# Nanobody design against a putative pterin-4-alpha-carbinolamine dehydratase

The target, a putative bacterial pterin-4-alpha-carbinolamine dehydratase: MNSDTIAERLRGLAGWSLSGNAIAKEFRFPDFDAAMAFVNAVADIAREEDHHPDLEVGYSRVRVSYTTHSAGGLSERDFASATRVEQLPGR

The starting nanobody, numbered sequentially along its chain: QVQLQESGGGLVQPGGSLRLSCAASGRIDSSDNMSWFRQAPGKEREFVATAAKNPRIRFYADSVQGRFTVSRDNAKNTVYLQMNSLKPEDTAVYYCAIGKSPRDEAGMDYWGQGTQVTVSS

Folding the sequences together gives this model.
Amino acid sequence: MNSDTIAERLRGLAGWSLSGNAIAKEFRFPDFDAAMAFVNAVADIAREEDHHPDLEVGYSRVRVSYTTHSAGGLSERDFASATRVEQLPGR
Amino acid sequence: QVQLQESGGGLVQPGGSLRLSCAASGRIDSSDNMSWFRQAPGKEREFVATAAKNPRIRFYADSVQGRFTVSRDNAKNTVYLQMNSLKPEDTAVYYCAIGKSPRDEAGMDYWGQGTQVTVSS
């Protein structure tokens, strides 16, 4: 995926940024139970899409990163999955 | 029966970096987490970071998230802790642990001897 396409797709995803070969966003929560509920919801999306993020899980923060290793960087699947994550209720 | 050996501790200035390693000898259950805890003088031992066997999932204490990176080499049964932007409050004995919990001390079955990290000007 070329840099112009990446920039265009990122404009549609508030708070997501390019980090190396990935797009990533940090989400914040009041406590660990809320953070884990979000992690489980993201895992459900990954199962449904057959496309899995990298997750850094804190007590009250979760960083979600998407990349497509088989593409050597970003693909449409990364942006589609990030869009699904943004549609989660109560995020 | 599992034995854990930490290494890489030392003295470093604030803002500096250190990399800790912990090698496990013996058989590790496929569901076991490899974790780092630390204990500062006069304080209770606290959770730092966990590497689940799945390389996509890592857990961190909020105080270290963004500064520390935990990683794991499953073939070598070794966990690493890359510590960047070190602060005096990171001064502690750092312990390696193995257990089923992603962050709870009570869920750890095996503990190392610890390695000292000192952050001082």
């Amino acid at each position: 995926m070329n840099s112009d396409t990446i920039a265009e797709r990122l404009r549609g995803l508030a708070g997501w940024s390019l980090s190396g070969n990935a797009i990533a966003k940090e989400f914040r929560f009041p406590d660990f139970d809320a953070a884990m509920a979000f992690v489980n919801a993201v895992a459900d999306i990954a199962r449904e899409e057959d496309h899995h993020p990298d997750l850094e899980v804190g007590y009250s923060r979760v960083r979600v990163s998407y990349t497509t290793h088989s593409a050597g960087g970003l693909s449409e699947r990364d942006f589609a999955s990030a869009t699904r994550v943004e549609q989660l209720p109560g995020r | 029966q599992v034995q854990l050996q930490e290494s890489g501790g030392g003295l470093v200035q604030p803002g500096g970096s250190l990399r800790l390693s912990c090698a496990a000898s013996g058989r590790i259950d496929s569901s076991d987490n490899m974790s780092w805890f630390r204990q500062a003088p006069g304080k209770e031992r606290e959770f730092v970071a966990t590497a689940a066997k799945n390389p996509r999932i890592r857990f961190y204490a909020d105080s270290v998230q963004g500064r520390f990176t935990v990683s794991r080499d499953n073939a070598k049964n070794t966990v690493y802790l890359q510590m960047n932007s070190l602060k005096p409050e990171d001064t502690a004995v750092y312990y390696c642990a193995i257990g089923k919990s992603p962050r709870d001390e009570a869920g750890m079955d095996y503990w190392g001897q610890g390695t000292q990290v000192t952050v001082s000007s």

All structures and outcomes here were computed, and none was measured in an assay.

## The CDR2 loop

In round 1, the F59V change seemed, by prediction, to hurt binding. It replaced an aromatic ring in the binder's CDR2 with a small branched side chain. Neither version could be placed reliably on the target, so there were no contacts to explain the difference, and the starting sequence remained the working design.

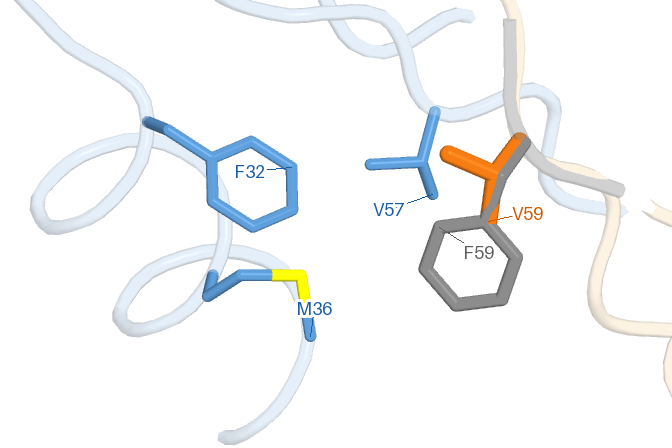
F59V near target Phe32, Met36 and Val57, with the old side chain gray, the new one orange and target residues blue. Only one of the repeated predictions is pictured each time, with dashes for its possible hydrogen bonds; the description keeps to bonds found in a majority of the models.

In round 2, N54D reduced predicted binding. The replacement put a negative charge into CDR2 with little change of shape, but the binder's position stayed uncertain and offered no structural explanation.

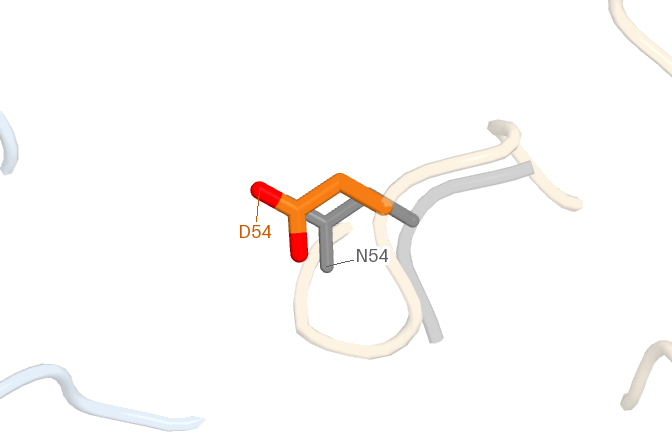
N54D, with no target residue near enough to draw.

F59W, in round 3, yielded a binder expected to grip the target less firmly than the working design. A larger ring did not settle the docking any more than valine had, and the binder kept Phe59.

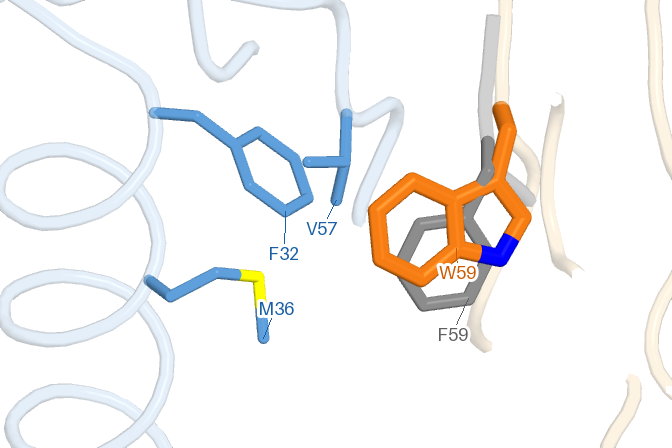
F59W beside target Phe32, Met36 and Val57.

Round 4 brought R56V, which made the nanobody bind worse in the model. A long, positively charged side chain gave way to a short hydrophobic one, again without a trustworthy complex to interpret.

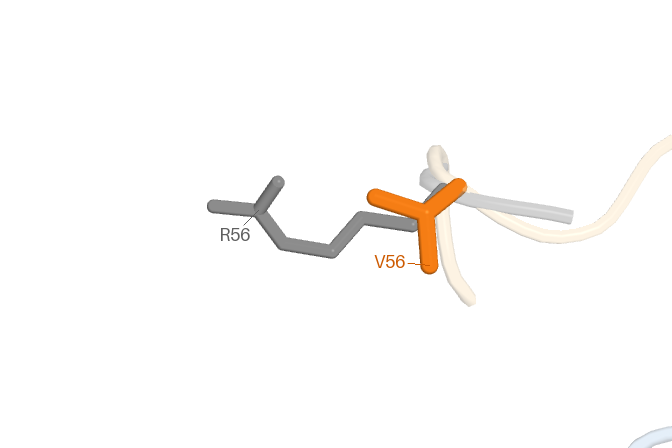
R56V, with the old binder laid onto the new pose and no target residue close enough to show.

What F59L did to predicted binding in round 5 was reduce it. Leucine retained much of phenylalanine's hydrophobic bulk, which hinted that greasiness alone was insufficient, although the placement was still too doubtful to say more.

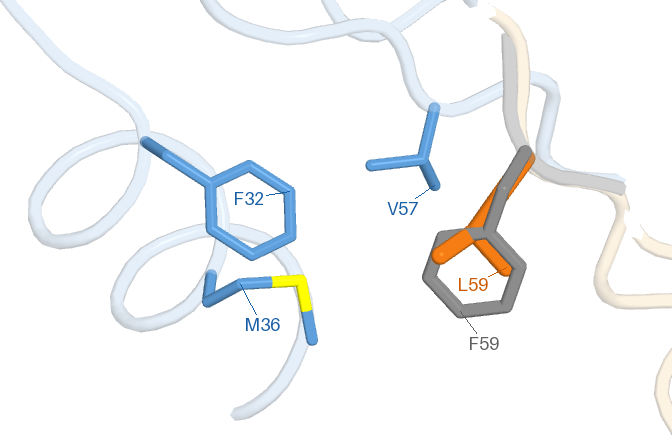
F59L alongside target Phe32, Met36 and Val57.

In round 6, the P55G change appeared to help computed binding, and it became part of the working design. Binder Gly55 made no persistent contact with the target, yet the nanobody now had a credible docking position. Proline restricts the backbone and glycine frees it, so the replacement may have let the neighboring residues lie along the target's strand at Leu55 to Val57.

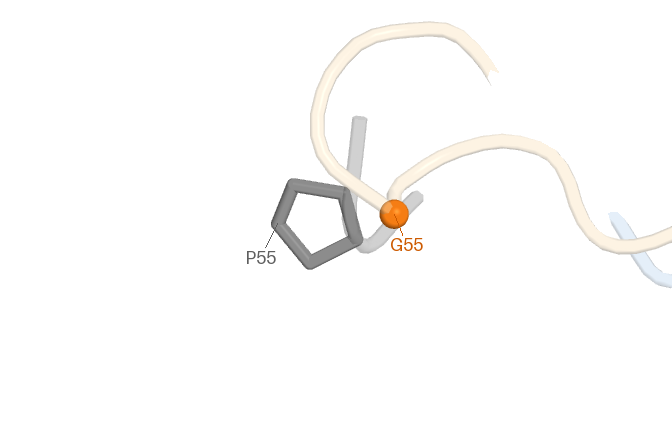
P55G, with no target residue within drawing distance.

In round 7, R56G lowered predicted binding. Binder Arg56 had rested against target His52 and Pro53, hydrogen-bonded to the His52 backbone, and paired its own backbone with target Leu55. With glycine the placement became uncertain again, suggesting that this position needed a side chain to support the pairing.

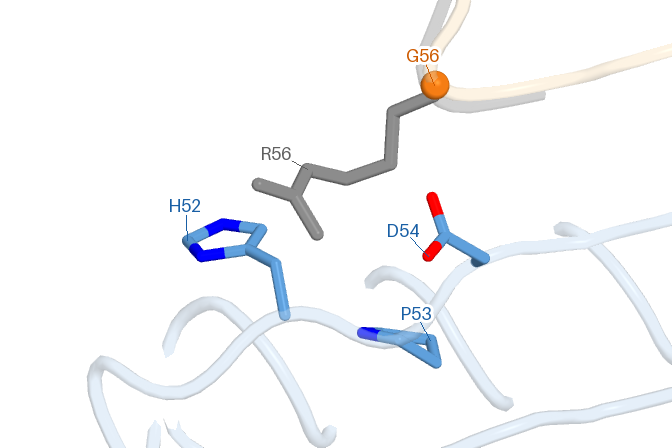
R56G near target His52, Pro53 and Asp54.

## CDR3, CDR2 and the patch around target Phe32

D104S, in round 8, gave a binder predicted to grip far less firmly than the working design. Asp104 in CDR3 had no lasting contact with the target, so the contacts did not explain why serine left the docking unresolved. The carboxylate may have helped shape the binder's own loop.

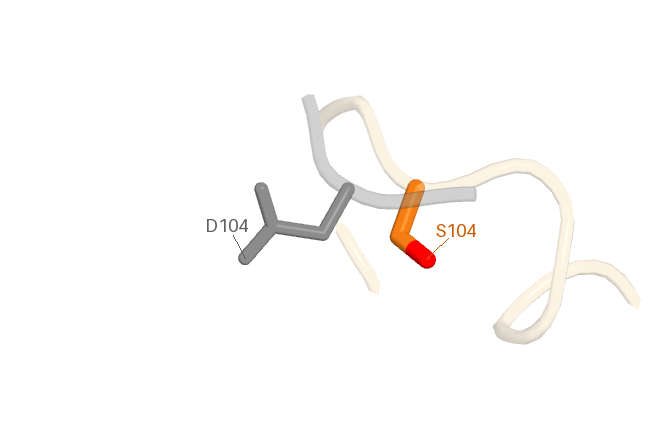
D104S, with no target residue close enough to appear.

Round 9 returned to F59L, now in the presence of Gly55, and it made the nanobody bind much worse in the prediction. Binder Phe59 had lain against target Phe32, Met36 and Val57, a hydrophobic patch spanning helix and strand, whereas the leucine variant had no dependable placement. Together with the earlier valine and tryptophan results, this suggested that the patch suited a flat ring of just phenylalanine's size.

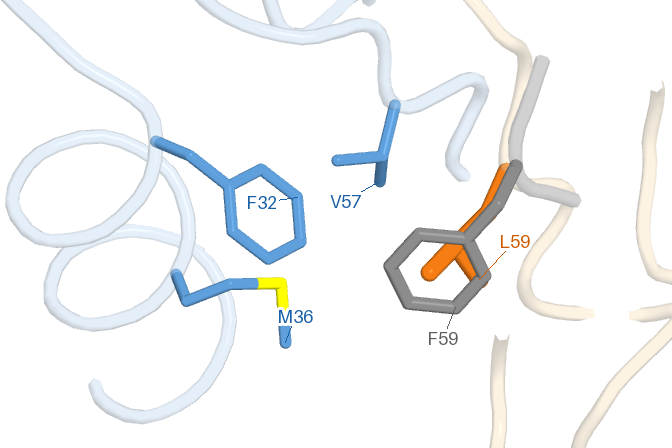
F59L at the patch formed by target Phe32, Met36 and Val57.

The effect of R103G in round 10 was to reduce modelled binding sharply. Binder Arg103 had leaned on target Phe32, and an arginine can meet such a ring with either its aliphatic stem or its charged tip. Glycine offered neither and probably loosened CDR3 as well, and the complex was no longer well defined.

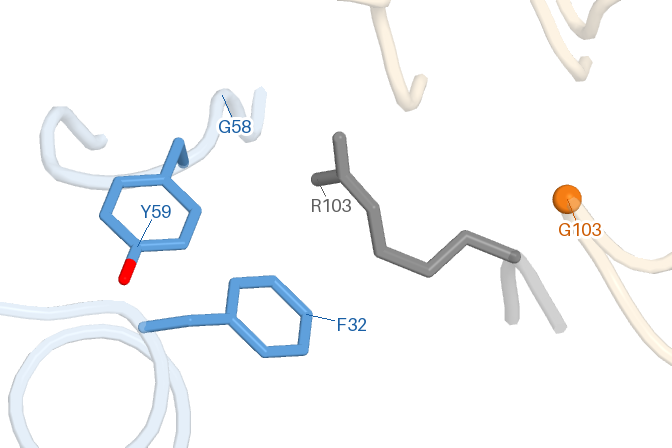
R103G near target Phe32, Gly58 and Tyr59.

## Binder position 57 and target Leu55

In round 11, the I57G change seemed to hurt predicted binding badly. Binder Ile57 had sat against target Leu55, and without it the model could not dock the nanobody convincingly. The replacement removed both a hydrophobic contact and a beta-branched residue, a type that favors an extended backbone.

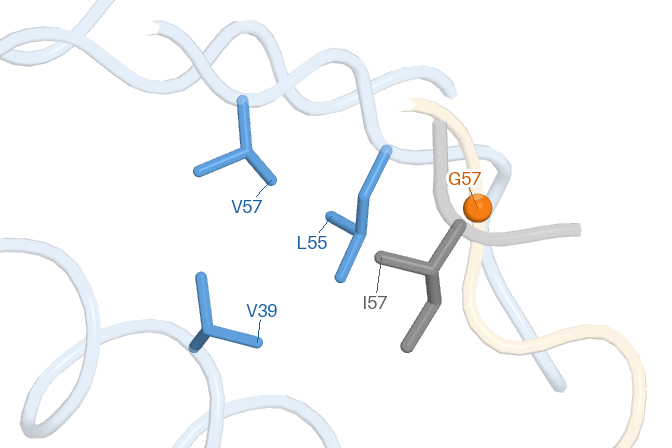
I57G, with the variant laid onto the earlier design's pose, near target Val39, Leu55 and Val57.

In round 12, I57F also greatly reduced computed binding. The contact with target Leu55 again gave way to an uncertain placement, this time despite a large hydrophobic side chain. Taken with the glycine result, this pointed to a site that wanted filling, but by something compact and branched, so the working design kept Ile57.

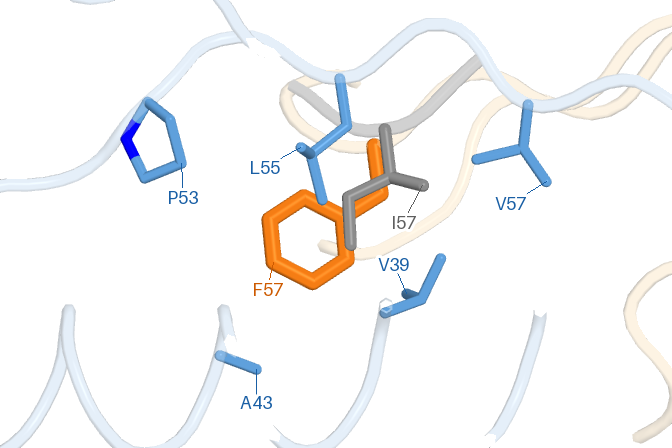
I57F among target Val39, Ala43, Pro53, Leu55 and Val57.

## The target's strand and its two ends

R103Y, in round 13, yielded a binder expected to hold the target less firmly. Tyrosine still touched target Phe32, as arginine had, but elsewhere binder Arg56 lost its hydrogen bond to the backbone of target His52. The ring apparently supplied enough surface to preserve the docking, perhaps while shifting it a little.

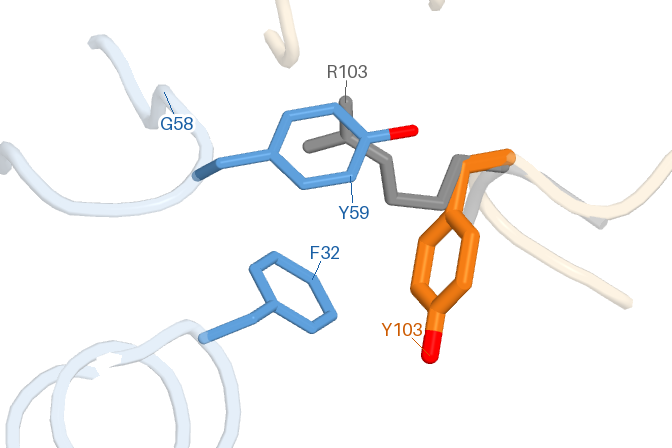
R103Y beside target Phe32, Gly58 and Tyr59.

Round 14 tested R58K, which made the nanobody bind worse in the model. Binder Arg58 had formed backbone hydrogen bonds with target Leu55 and Val57, and salt bridges with target Asp54 and Glu56. Lysine kept the backbone pairing but lost the salt bridges. Since the charge was unchanged, arginine's reach and broad guanidinium group were the likely advantage.

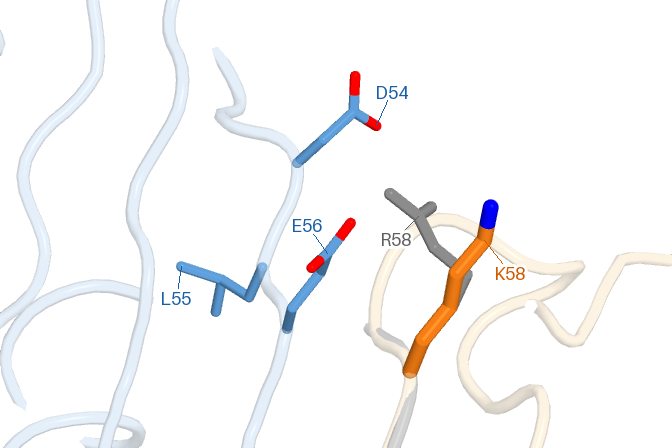
R58K across from target Asp54, Leu55 and Glu56.

What R56W did to predicted binding in round 15 was improve it greatly, and it joined Gly55 in the working design. Tryptophan gave up arginine's hydrogen bond to target His52, but still lay against His52 and Pro53 and kept the backbone pairing with Leu55. It added packing against target Ala43 and Leu55, while binder Ile57 gained contact with target Val39. The broad indole seemed to fill a largely nonpolar space between helix and strand, which valine and glycine would have been too small to span.

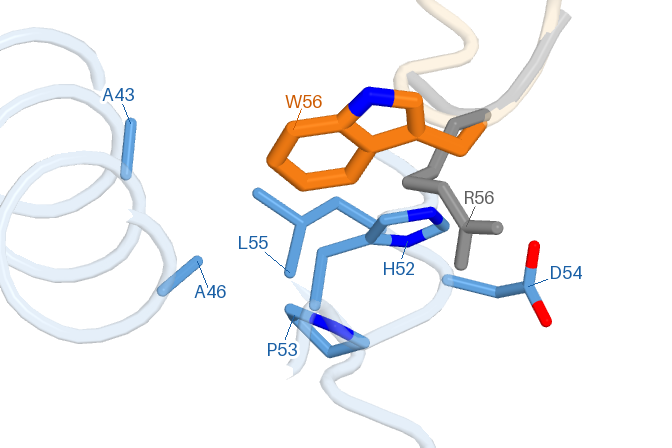
R56W among target Ala43, Ala46, His52, Pro53, Asp54 and Leu55.

In round 16, the R103E change appeared to do severe harm to computed binding. Where binder Arg103 had met target Phe32, glutamate left no reliable complex. A carboxylate is a poor partner for an aromatic face, and it also sat next to binder Asp104 and Glu105. Across the variants here, a long cationic side chain did best, with a ring the least damaging substitute.

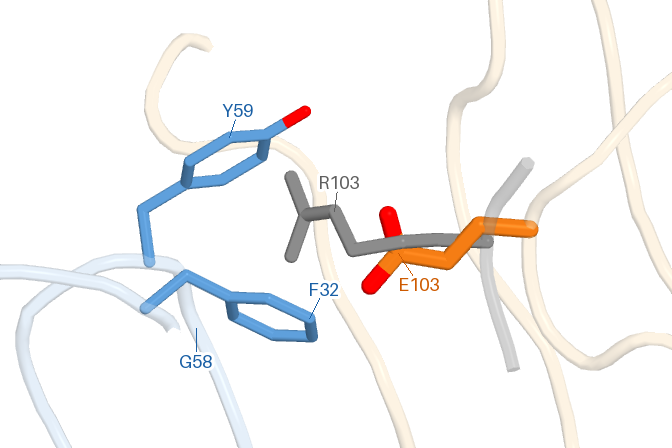
R103E near target Phe32, Gly58 and Tyr59.

In round 17, W56E cut predicted binding steeply. Binder Trp56 had covered target Ala43, His52, Pro53 and Leu55, and with glutamate the docking became doubtful. A smaller, acidic side chain presumably could not replace that surface and would have been costly to bury, so tryptophan stayed.

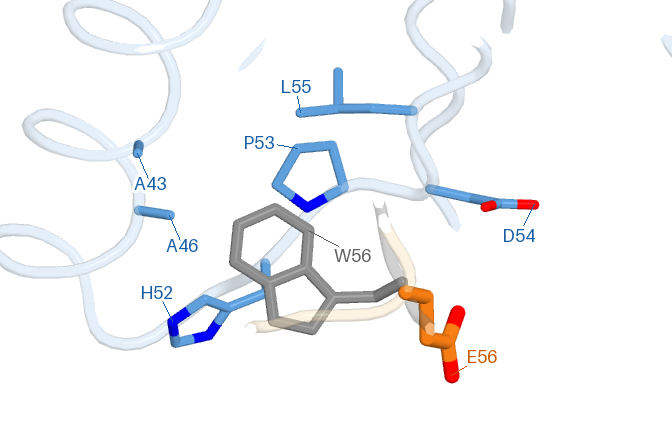
W56E among target Ala43, Ala46, His52, Pro53, Asp54 and Leu55.

Round 18 revisited N54D, which yielded a binder predicted to grip more firmly than the working design and was carried forward. Neither asparagine nor aspartate made sustained contact with the target. Elsewhere, binder Pro102 came against target Phe32, while binder Arg58 lost its salt bridge to target Asp54, so the benefit looked indirect, possibly a small adjustment of the loop. The same replacement had been unfavorable in round 2, before Gly55 and Trp56 were present, so its value evidently depended on its surroundings.

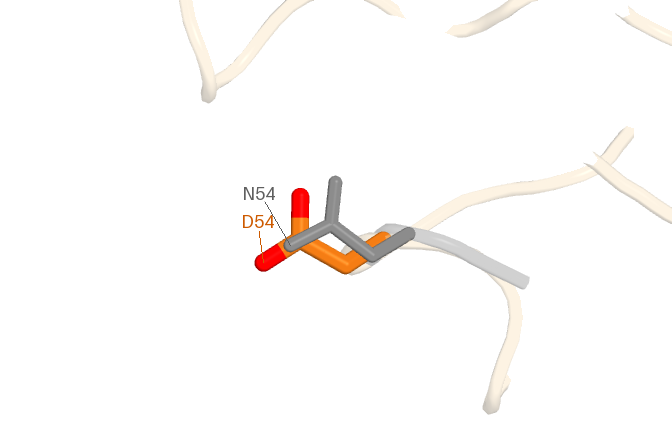
N54D, with no target residue near enough to be shown.

Round 19 repeated R58K on this new working design, and it made the nanobody bind worse in the prediction. The backbone bonds to target Leu55 and Val57 survived, but the salt bridge to target Glu56 disappeared, as did the contact between binder Pro102 and target Phe32. Once again, lysine's charge did not seem enough to stand in for arginine.

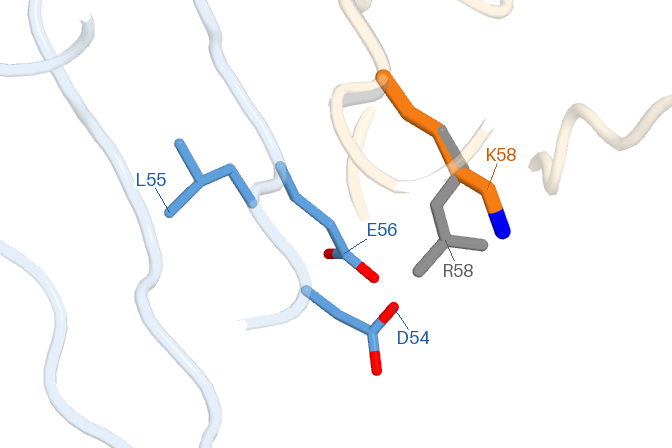
R58K facing target Asp54, Leu55 and Glu56.

## The whole interface

The best design carried N54D/P55G/R56W and was predicted to bind far better than the starting nanobody, with a confidently modelled interface.

Its sequence: QVQLQESGGGLVQPGGSLRLSCAASGRIDSSDNMSWFRQAPGKEREFVATAAKDGWIRFYADSVQGRFTVSRDNAKNTVYLQMNSLKPEDTAVYYCAIGKSPRDEAGMDYWGQGTQVTVSS

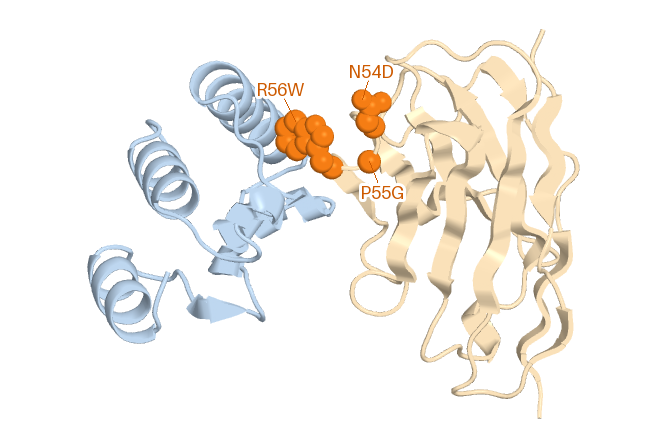
The final complex, with the target pale blue, the binder pale orange and the side chains that differ from the start as orange spheres.

The predictions favored a binder that paired its backbone with the target's strand, through binder Trp56, Arg58 and Tyr60 opposite target Leu55 and Val57. At the edge of that pairing, binder Asp62 hydrogen-bonded to the backbone of target Tyr59, and binder Gln65 to target Arg61. These framework residues were never varied, nor was binder Lys53, whose closeness to target Arg47 left a possible charge repulsion.

On the nonpolar side of the strand, the predictions favored a large aromatic at binder position 56 against target Ala43, His52, Pro53 and Leu55, a compact branched hydrophobe at 57 against target Val39 and Leu55, and phenylalanine at 59 against target Phe32, Met36 and Val57. They preferred arginine at binder position 58 for target Glu56, and at 103, beside Pro102, for target Phe32. Among the binder's supporting residues, they favored glycine at 55, aspartate at 104, and aspartate at 54 once Gly55 and Trp56 were in place.

They disfavored proline at binder position 55, small or acidic residues at 56 and 103, glycine or a ring at 57, lysine at 58, and both smaller and larger hydrophobes at 59.